The starting design was a 92-residue helical minibinder that sat with its second and third helices against the chi subunit of bacterial DNA polymerase III. All structures and binding changes described here were computed, and none was observed in an experiment.

Target sequence: MTPRVTFYDVPPEGRWPLVVHMAEAALRKGKQLLVHCADPGEARALDAHLWTFRDEAFLPHEIANRAEELVDAEAQLVIVTAEARPIPATVLLQLTPASEAFARGFESVIDVVDHRDPALLAASRERYKVWRDSGVPLEFKKR

Starting binder sequence: SAVDEIIEFLRKVAEKVGDPIFTIMFLKLVNNLVEAKTEEEREKIVKVRRKRMIKKYPEQKDDINELVDMVEKYKNDKEFLKKLYERVKEEL

The two are predicted to dock like this:
């Protein structure tokens, strides 16, 4: 499968607001979103943020690596901590990068340029080059 | 009143949970019921939200079930739910 790939260049404090933005956009369009996190700690922190960012906001979400862990089998927003696809989401937000093979299973891949330290930034640039050289539709956006 | 009873029990459960997110999740459950348009939607909301709260706080499963059971009696009473919403908001 050939995904459409979009890189968002955000400061470190912009990472979680970007997740909120993408999740709200996906809900408005009736699309499912899968968010890939590095580990359970990052997933729990993001989960807490999604509950608290606005009192009136409604972003139903779950952390689950397997479909049978889901409370809502039709969940629109799922956070994973492994290369797992517990919902048939067509959009991946790799808050922490997944393998290229995993990402290619999606119609749309959102990557985040990671400014948290120089090595992460360099790795983000390398991911961009790899996607560019592969010839997929590729965009770069600054937020 | 029934609102007072729910608030009092919410306080007890929230103290045991020790995570302010619990009260926020409960507030969002109540608001979701206020905004729902059909009885079918309200039944689904109660079912899914109960399970989600228990998934996050499994040690308080029995208390969560009791708390949600108290609200479920009024799931189709919009005026009661709006009043409850405002009172839960005061707990934050």
């Amino acid at each position: 499968m050939t995904p459409r790939v979009t890189f968002y260049d955000v400061p470190p404090e912009g990472r979680w607001p970007l997740v909120v933005h993408m999740a709200e956009a996906a809900l408005r369009k009736g699309k499912q979103l899968l968010v890939h996190c590095a580990d359970p700690g990052e997933a729990r922190a993001l989960d807490a943020h999604l509950w608290t960012f606005r009192d009136e906001a409604f972003l139903p979400h779950e952390i689950a690596n397997r479909a049978e862990e889901l409370v809502d089998a039709e969940a629109q927003l799922v956070i994973v901590t492994a290369e797992a696809r517990p919902i048939p989401a067509t959009v991946l937000l790799q808050l922490t990068p997944a393998s290229e093979a995993f990402a290619r299973g999606f119609e749309s891949v959102i990557d985040v340029v990671d400014h948290r330290d120089p090595a992460l930034l360099a790795a983000s640039r390398e991911r961009y080059k790899v996607w560019r050289d592969s010839g997929v539709p590729l965009e770069f956006k600054k937020r | 009143s029934a609102v007072d009873e729910i608030i009092e029990f919410l306080r007890k459960v929230a103290e045991k949970v020790g995570d302010p997110i619990f009260t926020i999740m409960f507030l969002k459950l109540v608001n979701n019921l206020v905004e729902a348009k059909t009885e079918e939607e309200r039944e689904k909301i109660v079912k899914v939200r109960r399970k989600r709260m228990i998934k996050k706080y499994p040690e308080q499963k029995d208390d969560i079930n009791e708390l949600v059971d108290m609200v479920e009696k009024y799931k189709n009473d919009k005026e009661f739910l709006k009043k409850l919403y405002e009172r839960v908001k005061e707990e934050l």

On binder helix 2, Ile21, Met25 and Lys28 gathered around the target's Trp51, and Lys28 also hydrogen-bonded to the target backbone. The binder's Asn32 and Arg49 lay against Phe58 in a target loop. From helix 3, Arg52 and Lys55 formed salt bridges with target Glu62, Lys56 paired with target Asp47, and Lys51 rested on target Val71. Every substitution was made in the binder and judged against the incumbent, the best design up to that point.

The first design changed asparagine 32 to tyrosine, and predicted affinity fell. Asn32 had touched target Phe58 from helix 2, whereas the variant could not be placed on the target with confidence. Two aromatic rings can stack well, but tyrosine may have been too bulky here.

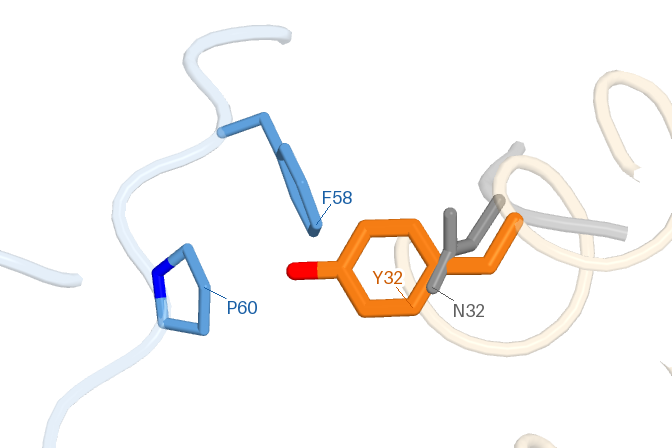
Asparagine 32 to tyrosine near target Phe58 and Pro60, with the old side chain gray, the new one orange and target residues blue. These views use one predicted model apiece and draw its polar contacts as dashes; the text counts only contacts that most of the models share.

Changing arginine 52 to lysine was expected to reduce affinity. Arg52 had lain against target Trp51 while pairing with target Glu62, and no reliable binding mode emerged with lysine. The charge was conserved, so the loss of arginine's broad, flat guanidinium group may have mattered.

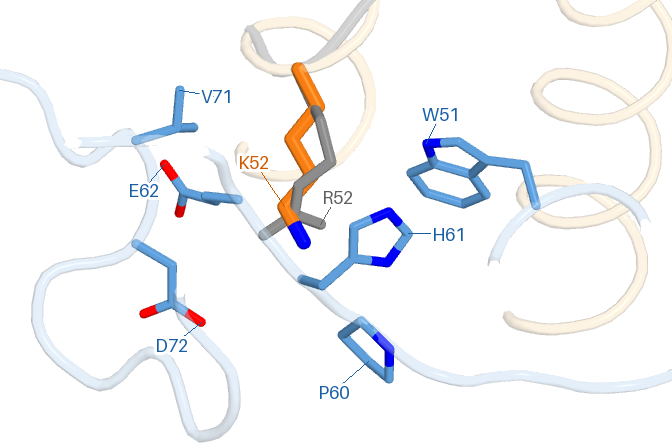
Arginine 52 to lysine, with target Trp51, Glu62 and neighboring residues.

The next design combined valine 48 to arginine with tyrosine 85 to lysine, and predicted affinity rose sharply. On helix 3, Val48 had only grazed the target's Val71 and Asp72; arginine reached Val71 and formed a salt bridge with Asp72. On helix 5, Lys85 turned a marginal contact with target Glu56 into another salt bridge. Binder Lys28 and Asn31 also gained contacts with that loop, although Asn32 left target Phe58 and Lys55 left target Val71. Placing positive charges beside acidic loops plausibly helped, but the two contributions could not be separated. This design became the incumbent.

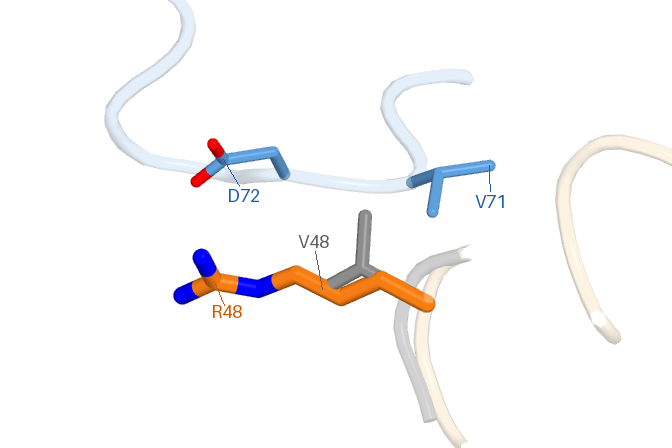
Valine 48 to arginine beside target Val71 and Asp72.

Methionine 25 to lysine, arginine 52 to tyrosine and lysine 73 to glutamate together had a strongly negative predicted effect. Met25 had covered target Trp51, Arg52 now contacted target Phe58, Val71 and Glu62, and Lys73 on helix 4 had no lasting contact. The variant's position was uncertain. A charge in place of methionine beside the indole ring might have been costly, but no single substitution could be blamed.

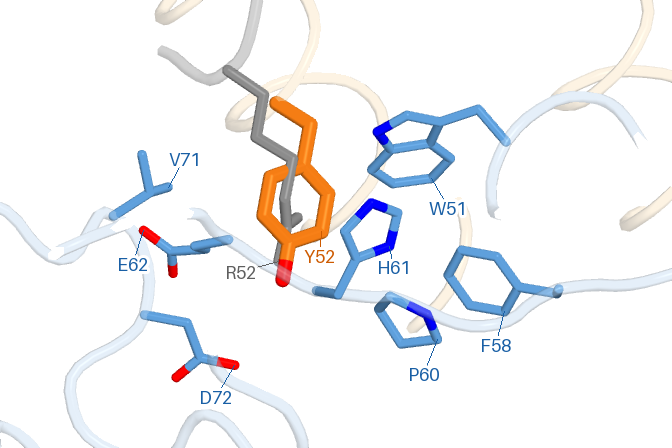
Arginine 52 to tyrosine, with target Trp51, Phe58, Glu62 and nearby residues.

With arginine 49 to isoleucine and lysine 55 to histidine, predicted affinity was much lower. Ile49 kept the contact with target Phe58. His55 touched target Val71 but lost Lys55's salt bridge to Glu62 and its hydrogen bonds to the backbone of Ile63 and Glu69. Histidine is shorter and mostly neutral, which probably explained those losses. New contacts elsewhere, including a salt bridge from binder Arg52 to target Asp72, did not compensate.

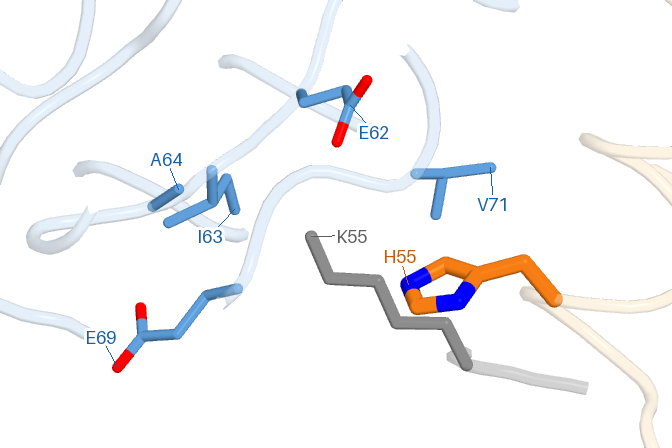
Lysine 55 to histidine among target Glu62, Ile63, Ala64, Glu69 and Val71.

Isoleucine 21 to methionine, made alone, was expected to reduce affinity greatly. Ile21 had fitted against Ala48 and Trp51 on the target helix, and the methionine variant found no dependable placement. Both residues are hydrophobic, so the patch seemed to favor the compact, branched shape over a flexible chain.

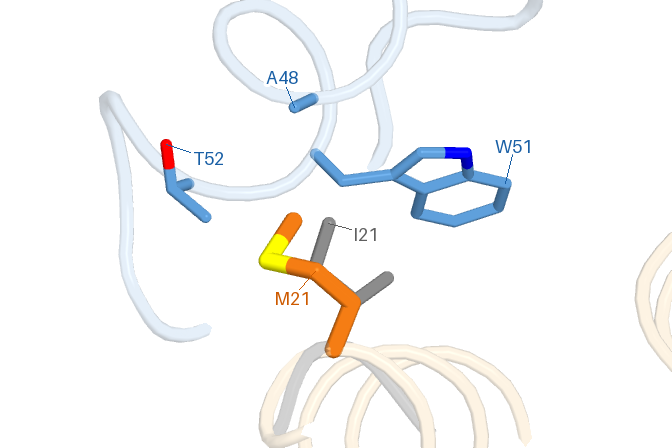
Isoleucine 21 to methionine, overlaid on the earlier design's pose, near target Ala48, Trp51 and Thr52.

Another design brought together leucine 27 to arginine, lysine 28 to proline and lysine 56 to proline. Predicted affinity fell steeply, and the complex was not modelled convincingly. Leu27 had only brushed target Asp55 and Glu56, but Lys28 had bonded to the backbone of target Trp51, Arg54 and Ala57, and Lys56 had paired with target Asp47. Proline can do neither job, and having no backbone amide hydrogen, it may also have distorted both binding helices.

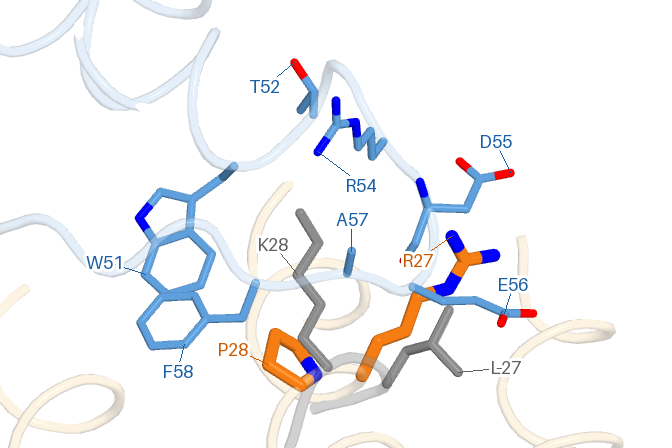
Lysine 28 to proline and leucine 27 to arginine, overlaid on the earlier design's pose, beside target Trp51 and the Arg54 to Phe58 loop.

For lysine 55 to asparagine, the predicted effect was strongly negative, and no trustworthy arrangement remained. Asparagine can donate hydrogen bonds, but it is short and uncharged. As with histidine, the likely problem was that it could not pair with target Glu62 while reaching the backbone of target Ile63 and Glu69.

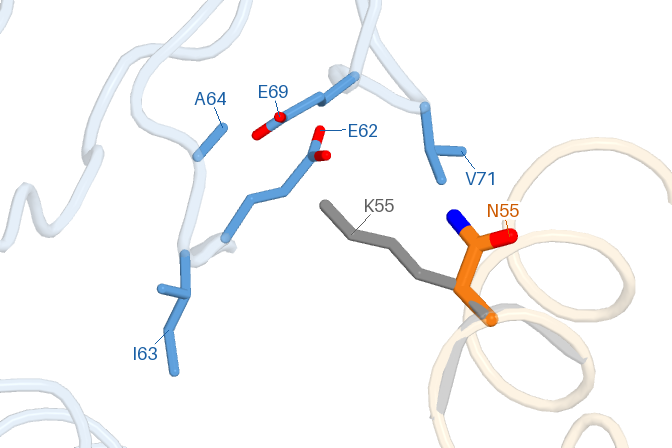
Lysine 55 to asparagine, overlaid on the earlier design's pose, near target Glu62, Ile63 and Glu69.

Lysine 51 to glutamate also left predicted affinity far lower, with the binder's placement unresolved. Lys51 had merely leaned on target Val71, a contact that hardly explained so large a change. Reversing the charge near the target's acidic Glu69 and Asp72 may have introduced repulsion.

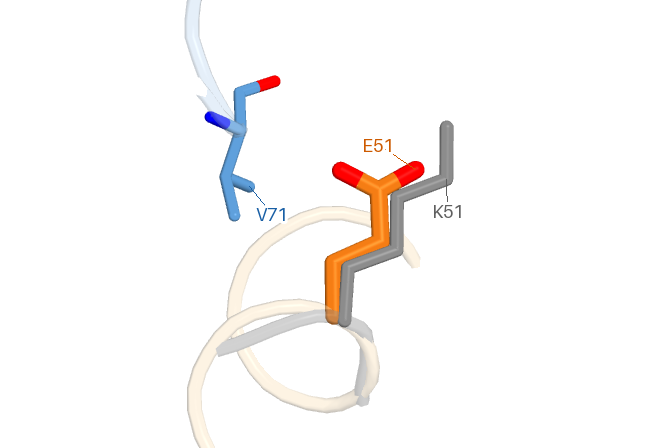
Lysine 51 to glutamate, overlaid on the earlier design's pose, beside target Val71.

Isoleucine 24 to serine was paired with lysine 85 to phenylalanine, and predicted affinity fell a long way. Ile24 had made only glancing contact with target Trp51 and Thr52, while Lys85 had held a salt bridge to target Glu56. The variant did not dock reliably. Phenylalanine could not preserve the ion pair, and serine removed hydrophobic bulk from helix 2; either could have contributed.

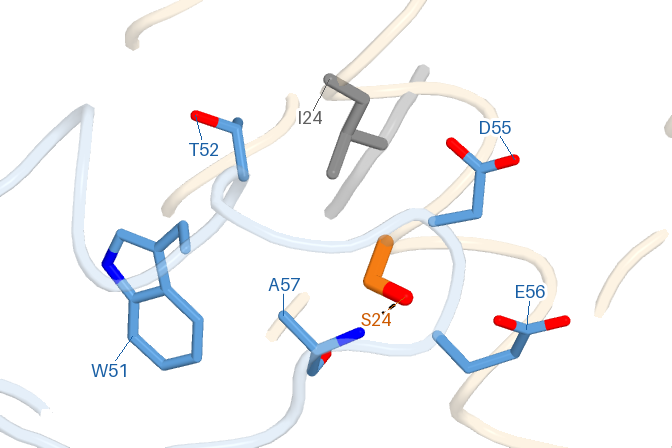
Isoleucine 24 to serine near target Trp51, Thr52, Asp55, Glu56 and Ala57.

Lysine 28 to asparagine was expected to reduce affinity severely, and it yielded no credible complex. The lysine had stretched past target Trp51 and Phe58 to hydrogen-bond with the backbone where the target helix gives way to a loop. This single substitution suggested that a polar group was insufficient without lysine's reach and charge.

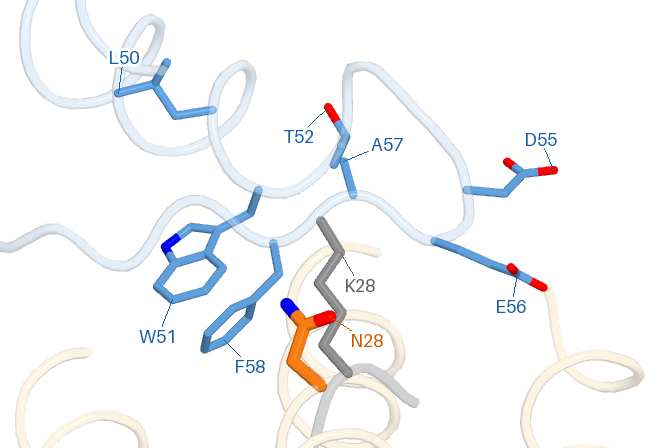
Lysine 28 to asparagine, with target Trp51, Ala57, Phe58 and their neighbors.

The following design carried methionine 25 to phenylalanine, lysine 28 to arginine and lysine 89 to glutamate. Its predicted affinity was much lower and its binding mode uncertain. Phenylalanine put a rigid ring where methionine had met target Trp51, and arginine kept the charge at position 28 but changed the hydrogen-bond geometry. Glu89 replaced a salt-bridge partner of target Glu56 with a like charge. Any of these might have been responsible.

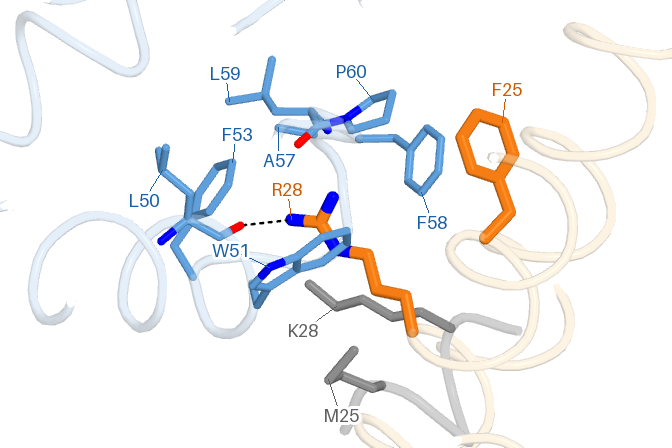
Lysine 28 to arginine and methionine 25 to phenylalanine near target Trp51, Ala57 and Phe58.

Arginine 48 to glutamine was expected to enhance affinity. Glutamine gave up the salt bridge with target Asp72 yet stayed against both Val71 and Asp72, and binder Arg52 gained a hydrogen bond to the backbone of target His61. The salt bridge was evidently dispensable, and a smaller, neutral neighbor may have let Arg52 settle better. This design became the incumbent, retaining Lys85.

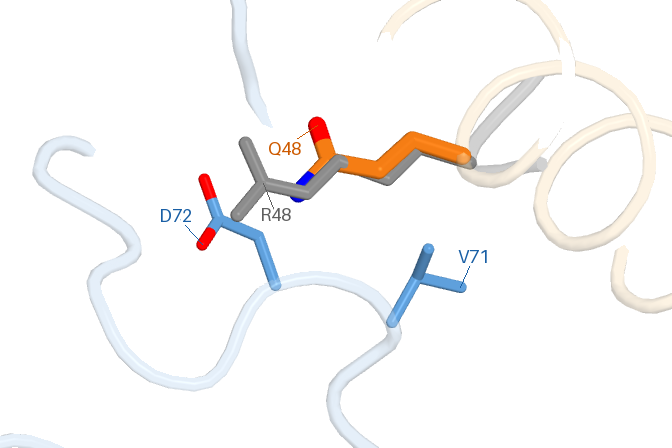
Arginine 48 to glutamine beside target Val71 and Asp72.

When glutamine 48 to tyrosine was combined with lysine 56 to tyrosine, the predicted effect was strongly negative. No well-defined pose replaced the old one. A ring at position 48 may have crowded target Val71 and Asp72, while tyrosine at position 56 could not maintain the salt bridge to target Asp47.

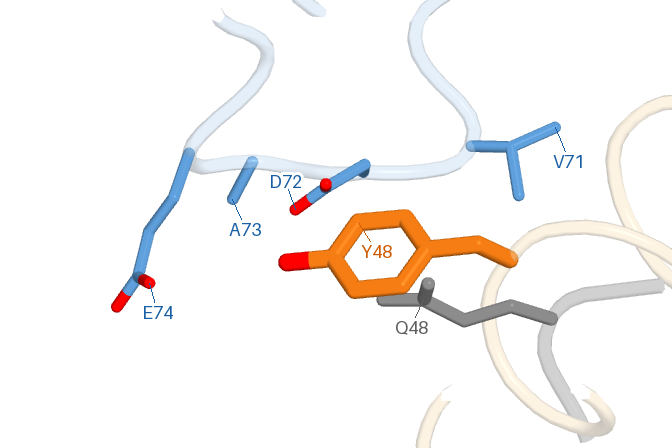
Glutamine 48 to tyrosine, overlaid on the earlier design's pose, near target Val71, Asp72, Ala73 and Glu74.

Next came arginine 49 to histidine, arginine 52 to tyrosine and methionine 53 to leucine, all on helix 3, and predicted affinity rose. His49 preserved the contact with target Phe58, and position 53 had no stable target contact before or after. Tyr52 lost arginine's backbone hydrogen bond to His61 and its contact with Val71, but it spread across the target's Trp51, Phe58, Pro60, His61 and Glu62 and hydrogen-bonded to Asp72. Binder Lys28 added a bond to the backbone of target Asp55.

A ring with a hydroxyl tip appeared to suit this partly aromatic, partly acidic surface. However, Tyr52 was never tested alone, and it had earlier appeared with Lys25 and Glu73 in a design with much lower predicted affinity, so its value could depend on context. All three substitutions passed into the new incumbent.

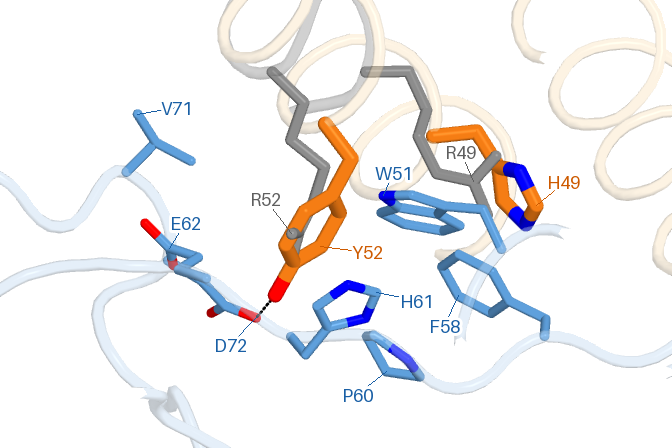
Arginine 52 to tyrosine and arginine 49 to histidine, with target Trp51, Phe58, Pro60, Glu62 and Asp72.

Lysine 28 to glutamate, together with leucine 92 to histidine, made predicted affinity fall sharply. Glu28 still touched target Trp51 and Phe58 but lost all of lysine's backbone hydrogen bonds, as expected of a carboxylate that cannot donate to carbonyl oxygens. His92, at the binder's end, lost a faint contact with target Asp55, and binder Ile21, Leu27 and Asn31 also shed contacts. Position 28 seemed the likelier cause.

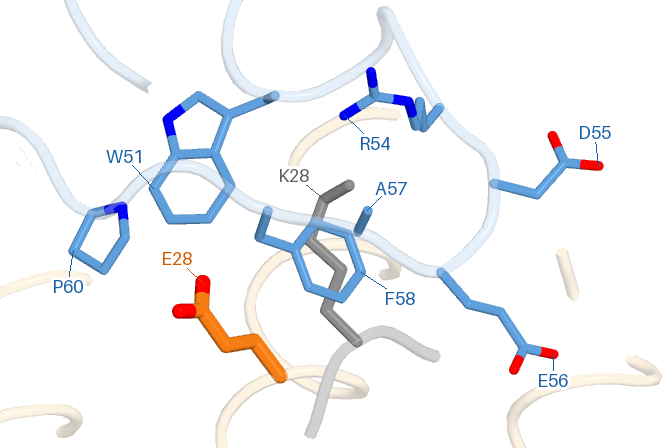
Lysine 28 to glutamate near target Trp51 and the Arg54 to Phe58 loop.

Methionine 25 to tryptophan with asparagine 32 to valine was expected to reduce affinity substantially. Met25 had lain against target Trp51, Asn32 had by now scarcely reached target Phe58, and the variant's orientation was unreliable. Tryptophan may have been too large, and valine is a poor helix former.

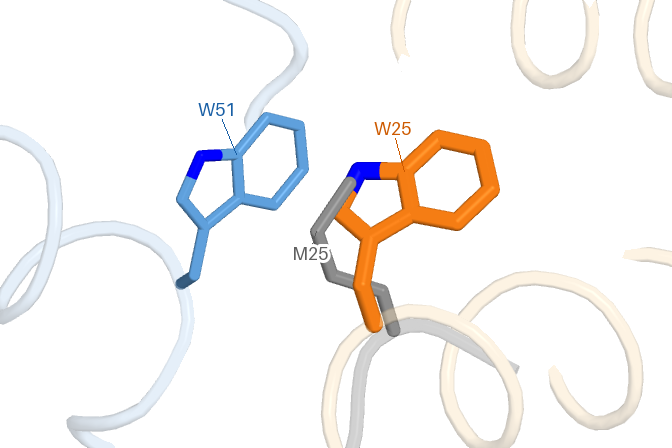
Methionine 25 to tryptophan beside target Trp51.

A design with glutamine 48 to glutamate, lysine 51 to arginine and leucine 92 to tyrosine had lower predicted affinity. Arg51 traded contact with target Val71 for a salt bridge to target Asp72, and Tyr92 hydrogen-bonded to target Asp55. Glu48 kept the contact that glutamine now made with target Phe58, but it brought negative charge close to Asp72. Binder Glu35 likewise approached target Glu56, Tyr52 left target Phe58, and Lys55 lost its bond to target Ile63. Repulsion and these losses probably outweighed the new bonds.

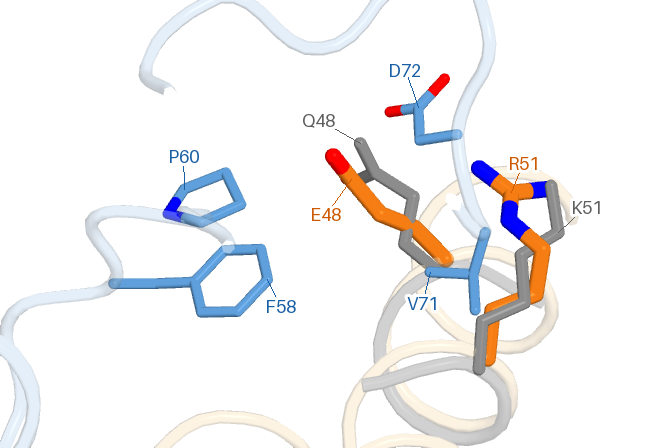
Glutamine 48 to glutamate and lysine 51 to arginine near target Phe58, Pro60, Val71 and Asp72.

The best design overall was therefore the incumbent carrying Gln48, His49, Tyr52, Leu53 and Lys85. Its interface was modelled with confidence, and its predicted affinity was far higher than that of the starting design.

Final binder sequence: SAVDEIIEFLRKVAEKVGDPIFTIMFLKLVNNLVEAKTEEEREKIVKQHRKYLIKKYPEQKDDINELVDMVEKYKNDKEFLKKLKERVKEEL

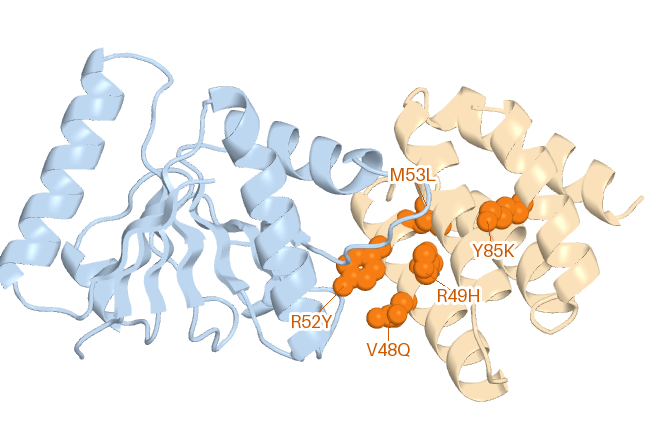
The final complex, with the target pale blue, the binder pale orange and the side chains that differ from the start as orange spheres.

The predictions favored a binder that covered the target's Trp51 and Phe58 and met the surrounding acidic residues with lysines. Coverage came from branched Ile21, flexible Met25 and, in the company of His49 and Leu53, the ring of Tyr52. Lys28 and Lys55 supplied long, positive side chains that reached the target backbone, and every design replacing either had much lower predicted affinity. Lys56 served target Asp47, Lys85 and Lys89 served target Glu56, and Lys51 lay along target Val71. At position 48, neutral glutamine was preferred to arginine.

The predictions argued against shortening the backbone-binding lysines, placing negative charge near the target's acidic loops, or putting lysine at position 52 or tyrosine at position 32. Proline in the binding helices and charged or aromatic residues at position 25 were also best avoided, although that evidence came only from combined substitutions.